The target is the allergen Asp f 15: MLSSLLTILTLSSSTLSMPLASPQAAASQTISVSYDERYDQGTSSLTTVSCSDGTNGLITQGYSNFESLPNFPLIGGAPTVEDWNSPNCGKCYQLHYQNGKVNKTINVLAVDSAVGSFNLGLQALNQLTGGNAQQLGRVDATYTEVEASECGI

The starting binder is a nanobody: QVQLQESGGGLVQAGGSLRLSCAASEHIFSNYNMGWFRQAPGKEREFVAAISRTGKYTYYADSVKGRFTISRDNAKRTQYLQMSSLKPEDTAVYYCAAFRYGRFSGYTSGYDYWGQGTQVTVSS

This is the structural model for those sequences.
């Protein structure tokens, strides 16, 4: 029956939205988000983060340093990356922050582990917070997994 | 101070099996990913296998996939390399190693701690 879903797709891939890739994406979740300026350093090697080598690492996929990643500087540690070589390496997360007049959404590429939070570069947290990253230090946001292509992978 | 200590090396016939052990300090098993490298005479030290700090994720060199299994027991502060279907080409000194971040593919400079090595000899 698997290919039967495909045979109904005479049109354009519109209803080809394969429910299967999206269903494992969790509902939007609240999470803490902090910053670490090391993620802003484009020349830093991917060997310095959890998503380095191994089957699931970004070096294995052909990247070398932070600026070689299509989504740089919107990269960082994700709470879903538990450990080196996590299958969640290279996943794309959409973060949404709202506080007062600030209402921002960014997509960040998971390159590293972070315990119980996202940990982004200063540039990324400034984009999320409307320039207030250093004053705030850490914020609450919501996140959900989106397709890797949303982070240029 | 001894940080990593390998054991279990020896002489084994081709097709045989051998299990290497690497005992480590609490600090290492609390904070580090672990791996194995090997060095045959006249060759550079080469990557064999690695296991993440939690033990959930592994990675193997192509030359050993399906024949070697890496595991770790954090309560015993020991990692293991179970080697099966051994070939003469597997003859080498095997080194236990520990790394905190990702390692450089093909480079040993990403590892913080090394054992002294244990000899494995596979006879034909």
């Amino acid at each position: 029956m698997l290919s039967s879903l495909l045979t109904i797709l005479t049109l354009s891939s519109s209803t080809l939205s394969m429910p299967l890739a999206s269903p494992q994406a969790a509902a939007s979740q609240t999470i803490s988000v902090s910053y670490d300026e090391r993620y802003d350093q484009g020349t830093s090697s991917l060997t310095t983060v959890s998503c380095s080598d191994g089957t699931n690492g970004l070096i294995t996929q052909g990247y070398s340093n932070f600026e070689s990643l299509p989504n740089f500087p919107l990269i960082g540690g994700a709470p879903t990356v538990e450990d080196w070589n996590s299958p969640n390496c290279g996943k794309c997360y959409q973060l949404h922050y709202q506080n007062g007049k600030v209402n921002k959404t960014i997509n960040v590429l998971a390159v590293d582990s972070a315990v119980g939070s996202f940990n982004l570069g200063l540039q990324a947290l400034n984009q999320l917070t409307g320039g207030n990253a250093q004053q705030l230090g850490r914020v609450d946001a919501t996140y959900t997994e989106v397709e890797a292509s949303e982070c240029g992978i | 101070q001894v940080q990593l200590q390998e054991s279990g090396g020896g002489l084994v016939q081709a097709g045989g099996s051998l299990r290497l052990s690497c005992a480590a300090s609490e600090h290492i098993f609390s904070n580090y990913n672990m791996g194995w490298f090997r060095q045959a005479p006249g060759k550079e030290r080469e990557f064999v296998a690695a296991i993440s700090r939690t033990g959930k994720y592994t990675y193997y060199a192509d030359s050993v996939k399906g024949r070697f299994t890496i595991s770790r027991d954090n309560a015993k502060r020991t990692q293991y390399l179970q080697m099966s279907s051994l070939k003469p080409e597997d003859t080498a000194v095997y080194y236990c190693a520990a790394f905190r971040y990702g390692r450089f593919s093909g480079y040993t400079s990403g590892y913080d701690y090394w054992g002294q090595g244990t000899q494995v000899t596979v006879s034909s």

Residues are numbered sequentially along each chain, without an antibody numbering scheme. The site consists mostly of target loops. At the start, the binder's CDR2 loop lies along target E82 to P87, a stretch with acidic side chains and the large aromatic W84, and also meets target G54 and T55. CDR3 reaches target T47, V49 and W84. All structures and outcomes here are computed, not measured.

## Positions 58, 101 and 102

Problem: Is the T58D, Y101D, G102Q variant predicted to improve on the starting design?

Solution: Yes, by a large margin, and it becomes the current lead. Binder G102 offers only a backbone hydrogen bond to target V49, whereas Q102 rests against V49 and hydrogen-bonds to target S50, D112 and S113. Binder Y101 has no lasting contact, but D101 lies against target D83. Position 58 keeps its backbone bond to target N85.

Nearby, binder N33 gains contact with target W84, binder R53 trades its bond to target D83 for one to the E82 backbone, and binder S52 loses its packing against D83. Glutamine's reach into a polar patch plausibly helps, though the mutations are not tested separately.

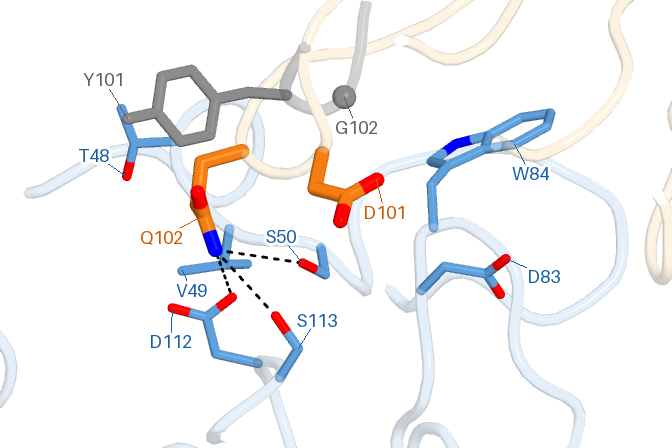
G102Q and Y101D near target V49, S50, D83, D112 and S113, with the old binder laid onto the new pose, old side chains gray, new ones orange and target residues blue. Here and below, any dashes link polar atoms that lie close in one sampled model; the text goes by what most predictions agree on, which may be fewer bonds.

## Position 50

Problem: Can the A50P variant out-bind the current lead in the prediction?

Solution: No, it falls far short. Binder A50 sits against target W84, and with proline there the binder has no reliable placement. Proline restricts the backbone and lacks an amide hydrogen, so it may distort the surface that receives the tryptophan.

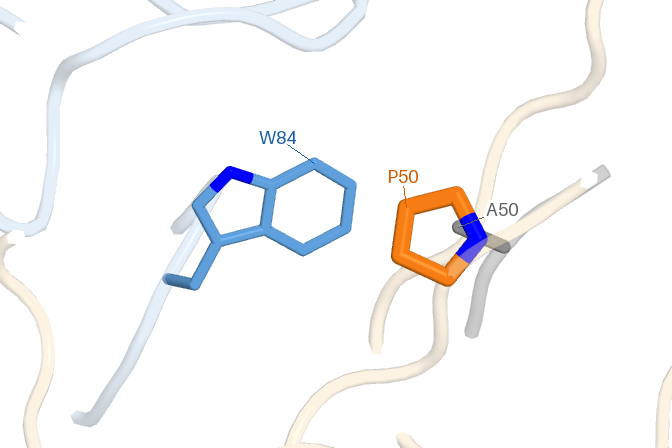
A50P beside target W84.

## Positions 33, 53 and 102

Problem: Is the N33L, R53Y, Q102T variant expected to bind more tightly than the current lead?

Solution: No, predicted binding is much weaker. In the lead, binder N33 touches target W84, binder R53 bonds to the target E82 backbone, and binder Q102 reaches target S50, D112 and S113. The variant's pose is uncertain. Threonine may be too short to replace glutamine, but any of the mutations could be responsible.

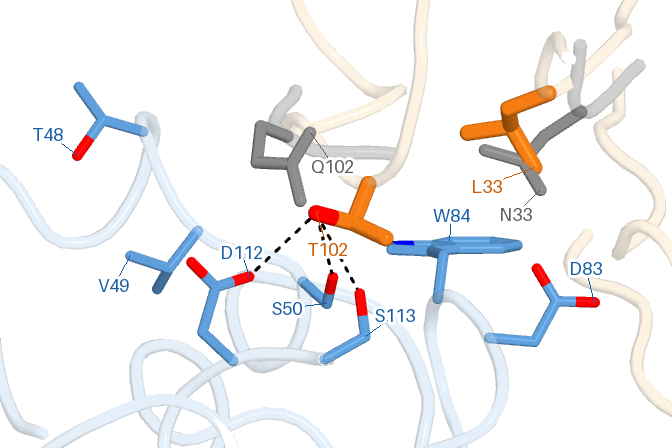
Q102T and N33L with target V49, S50, W84, D112 and S113.

## Positions 56 and 103

Problem: K56F with R103S: good idea or bad idea for binding?

Solution: Bad idea; predicted binding drops sharply. Binder K56 forms a salt bridge with target E82, and binder R103 bonds through its backbone to target S52. No dependable pose emerges for the variant. Phenylalanine cannot pair with a charge, which is a likely cost, although R103S may also contribute.

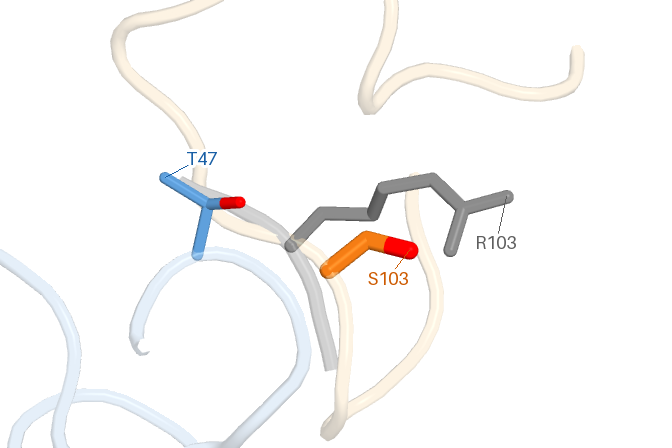
R103S near target T47.

## Position 105

Problem: Is S105L predicted to be an improvement on the current lead?

Solution: No, it is a large step backward. Binder S105 hydrogen-bonds to target D53 through both backbone and side chain while nestling against target W84. Leucine has no hydroxyl and probably crowds this spot, which could explain why the variant cannot be placed with confidence.

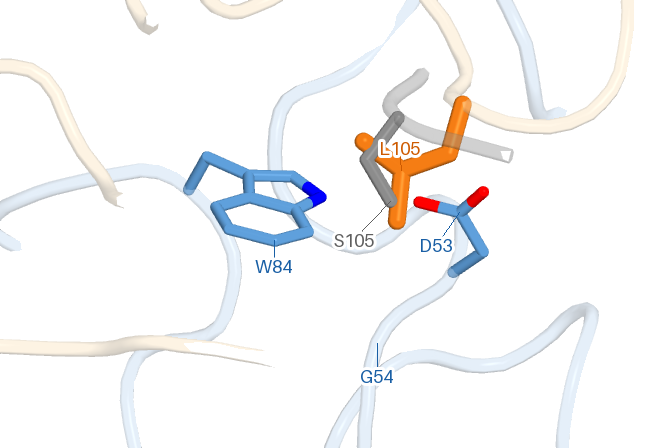
S105L with target D53, G54 and W84.

## Positions 53 and 104

Problem: Can the R53D, F104N variant beat the current lead's computed binding?

Solution: No, it falls well short. In the lead, binder R53 bonds to the backbone of target E82 and binder F104 leans on target T47; the variant has no clear docking position. Aspartate may be repelled by the acidic target loop, and asparagine offers less packing surface, but these effects cannot be separated.

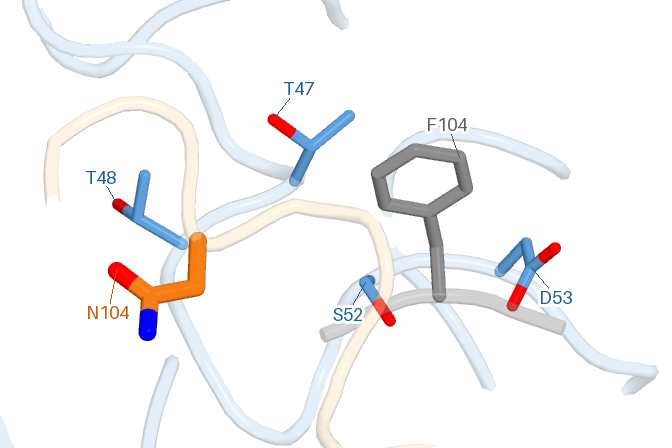
F104N near target T47, T48, S52 and D53, with the variant laid onto the earlier design's pose.

## Position 99

Problem: Does the F99I variant bind more tightly than the current lead, as modelled?

Solution: No, modelled binding is far weaker. Binder F99 lies against target W84, and with isoleucine the arrangement of the complex becomes doubtful. A shorter, branched side chain probably cannot meet the tryptophan as a flat aromatic ring does.

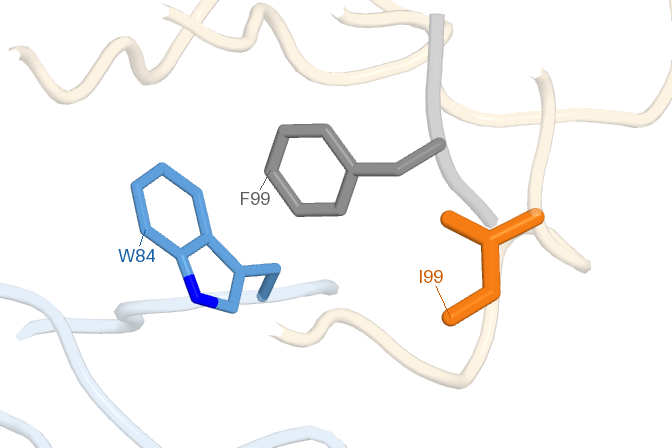
F99I beside target W84.

## Position 56

Problem: Is K56Y a good or a bad idea for binding?

Solution: A bad one; expected affinity falls steeply. Binder K56 lies along target E82 and forms a salt bridge with it, while Y56 makes no persistent target contact. Since the K56F variant also fares poorly, positive charge seems to suit this position better than an aromatic ring.

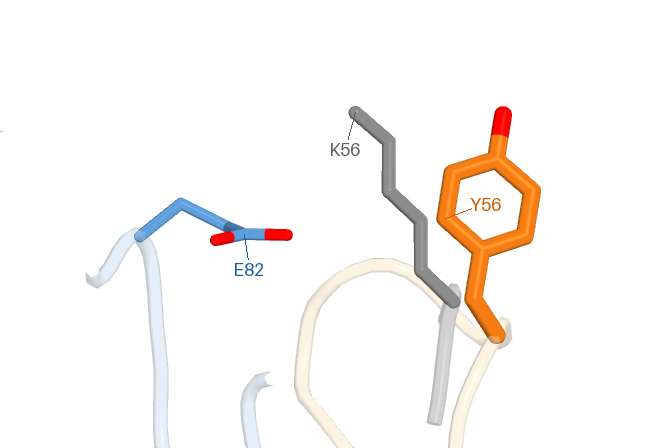
K56Y near target E82.

## Positions 33 and 102

Problem: Is the N33L, Q102N variant predicted to improve on the current lead?

Solution: No, it is a step backward. Binder L33 still touches target W84, but binder N102 bonds to target D83 and leaves glutamine's partners, V49, S50, D112 and S113. Binder F99 and D101 lose their packing against target W84 and D83, and binder R103 comes close to the like-charged target R38. Binder S52 and R53 regain contacts with target D83.

As with threonine, shorter reach at 102 is a plausible cause. Both variants also carry N33L, however, so its role stays open.

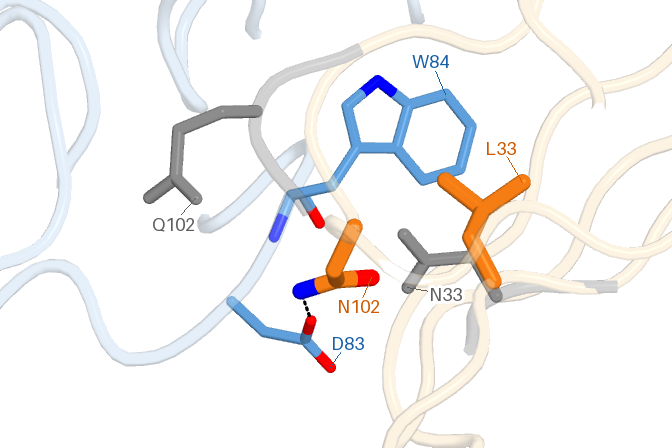
Q102N and N33L with target D83 and W84, the old binder laid onto the new pose.

## Position 57

Problem: Can Y57I out-bind the current lead in the prediction?

Solution: No, it lands far behind. Binder Y57 spreads over the target loop around D83, N85, S86 and P87, and the isoleucine variant finds no convincing pose. A branched, wholly nonpolar side chain may be a poor match for this largely polar surface.

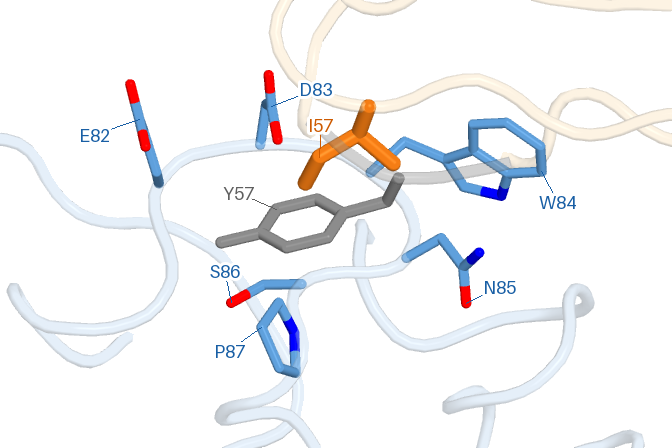
Y57I along target E82 to P87.

## Positions 59 and 105

Problem: Is the Y59D, S105W variant expected to hold the target more tightly than the current lead does?

Solution: No, its predicted hold is much weaker. Binder Y59 covers target G54, T55 and W84, while binder S105 bonds to target D53. The variant's placement is unresolved. Losing the ring at 59 may hurt, but the S105L result suggests that bulk at 105 could be enough.

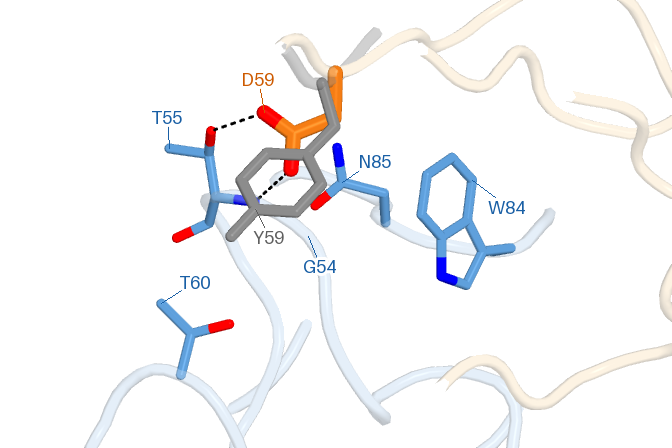
Y59D among target G54, T55, T60, W84 and N85.

## Positions 54, 58 and 101

Problem: T54I, D58N and D101E together: good idea or bad?

Solution: Bad idea; computed binding drops a long way. Binder T54 hydrogen-bonds to target D83 by backbone and side chain, binder D101 also touches D83, and the binder D58 backbone bonds to target N85. Removing threonine's hydroxyl is a reasonable suspect, but the variant gives no trustworthy structure to check this against.

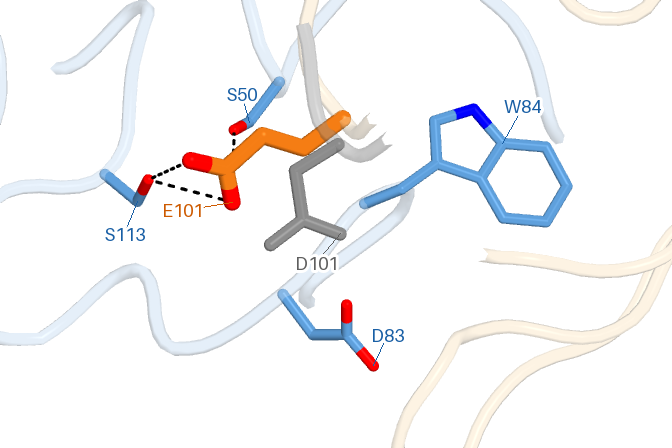
D101E with target S50, D83, W84 and S113.

## Position 106

Problem: Is G106I predicted to be an improvement on the current lead?

Solution: Yes, it is, and the mutation is carried forward. Binder G106 and I106 make the same backbone hydrogen bond to target D53, so the contacts do not explain the gain. Replacing a flexible glycine might steady CDR3.

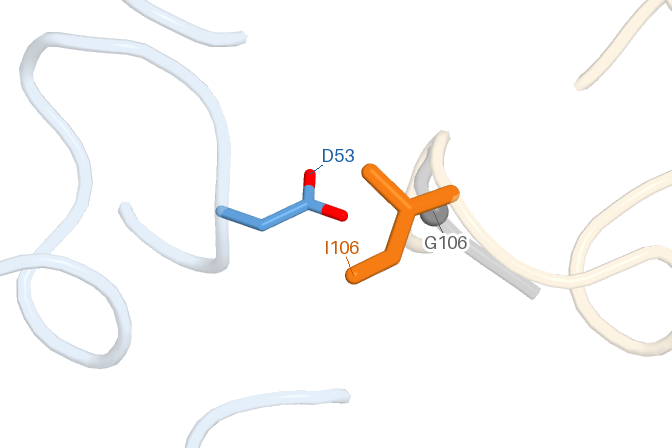
G106I beside target D53.

## Position 105 again

Problem: Can S105Q out-bind the current lead, which now includes I106?

Solution: No, predicted binding falls far short. Binder S105 engages target D53 and W84, and glutamine there leaves the pose in doubt. Glutamine can form hydrogen bonds, so polarity alone seems insufficient. Together with the leucine and tryptophan variants, this points to a space that needs a small residue.

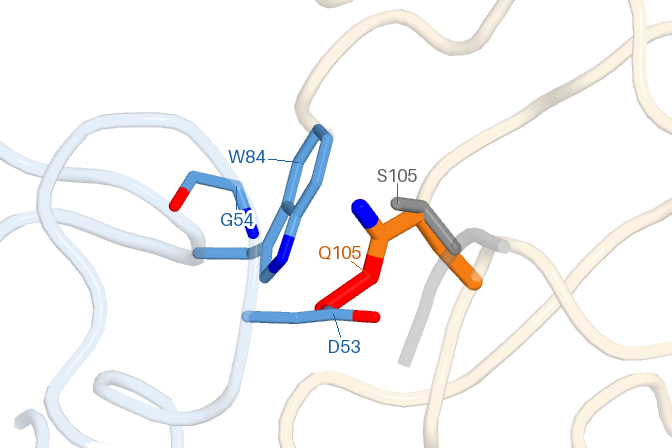
S105Q with target D53, G54 and W84.

## Positions 99 and 104

Problem: Does the F99I, F104L variant bind more tightly than the current lead, as modelled?

Solution: No, modelled binding is much weaker. The binder loses the rings that meet target W84 and T47, respectively, and no well-defined complex results. F99I is already very costly alone, so this says little about leucine at 104.

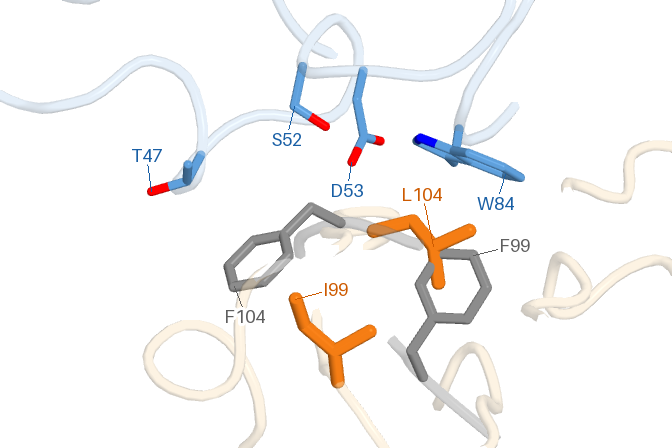
F104L and F99I with target T47, S52, D53 and W84.

## Positions 57 and 104

Problem: Y57S with F104Y: good idea or bad idea for binding?

Solution: Good idea; predicted affinity rises, and both mutations are kept. In the current lead, binder Y57 covers target E82, D83 and N85 to P87 and hydrogen-bonds to E82. Binder S57 covers less, resting on target N85, but hydrogen-bonds to target N56 and the N85 backbone. Binder Y104 meets target T47 as phenylalanine does. Binder R53 also gains packing and a backbone bond with target D83, and binder K56 now touches target P87.

Serine and tyrosine share a hydroxyl that isoleucine lacks, so hydrogen bonding may matter more than size at 57. Neither mutation is tested alone, so the gain belongs to the pair.

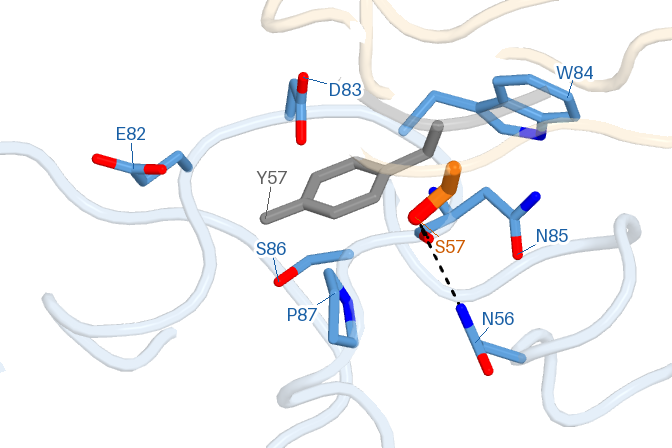
Y57S with target N56 and E82 to P87.

## The resulting design

The best design overall carries Y57S, T58D, Y101D, G102Q, F104Y and G106I, and is predicted to bind far better than the start.

Its sequence is: QVQLQESGGGLVQAGGSLRLSCAASEHIFSNYNMGWFRQAPGKEREFVAAISRTGKSDYYADSVKGRFTISRDNAKRTQYLQMSSLKPEDTAVYYCAAFRDQRYSIYTSGYDYWGQGTQVTVSS

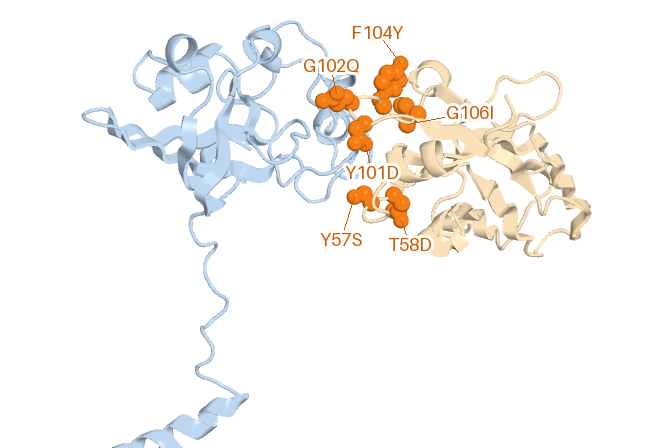
The whole final complex, with the target pale blue, the binder pale orange and side chains that differ from the start as orange spheres.

## What this target wants

The predictions favor a binder that surrounds target W84 with aromatic residues at 59 and 99 and compact ones at 33, 50 and 105. Single mutations support A50, F99 and S105 most directly.

Around that core, they favor polar partners for the target's acidic residues: binder K56 for E82, binder S52 and T54 for D83, binder S105 for D53, and the long amide of binder Q102 for D112 and its surroundings. The better designs also have a hydroxyl at binder position 57, an aromatic ring at 104 and isoleucine in place of glycine at 106. Binder positions 58, 103 and 106 bond through their backbones, so loop shape probably matters there.

In the binder, the predictions argue against proline at 50, an aromatic replacement for K56, isoleucine at 57 or 99, and bulky side chains at 105. Shortening Q102, removing the T54 hydroxyl and placing aspartate at 53 or 59 also look unfavorable, though that evidence comes only from combined mutations.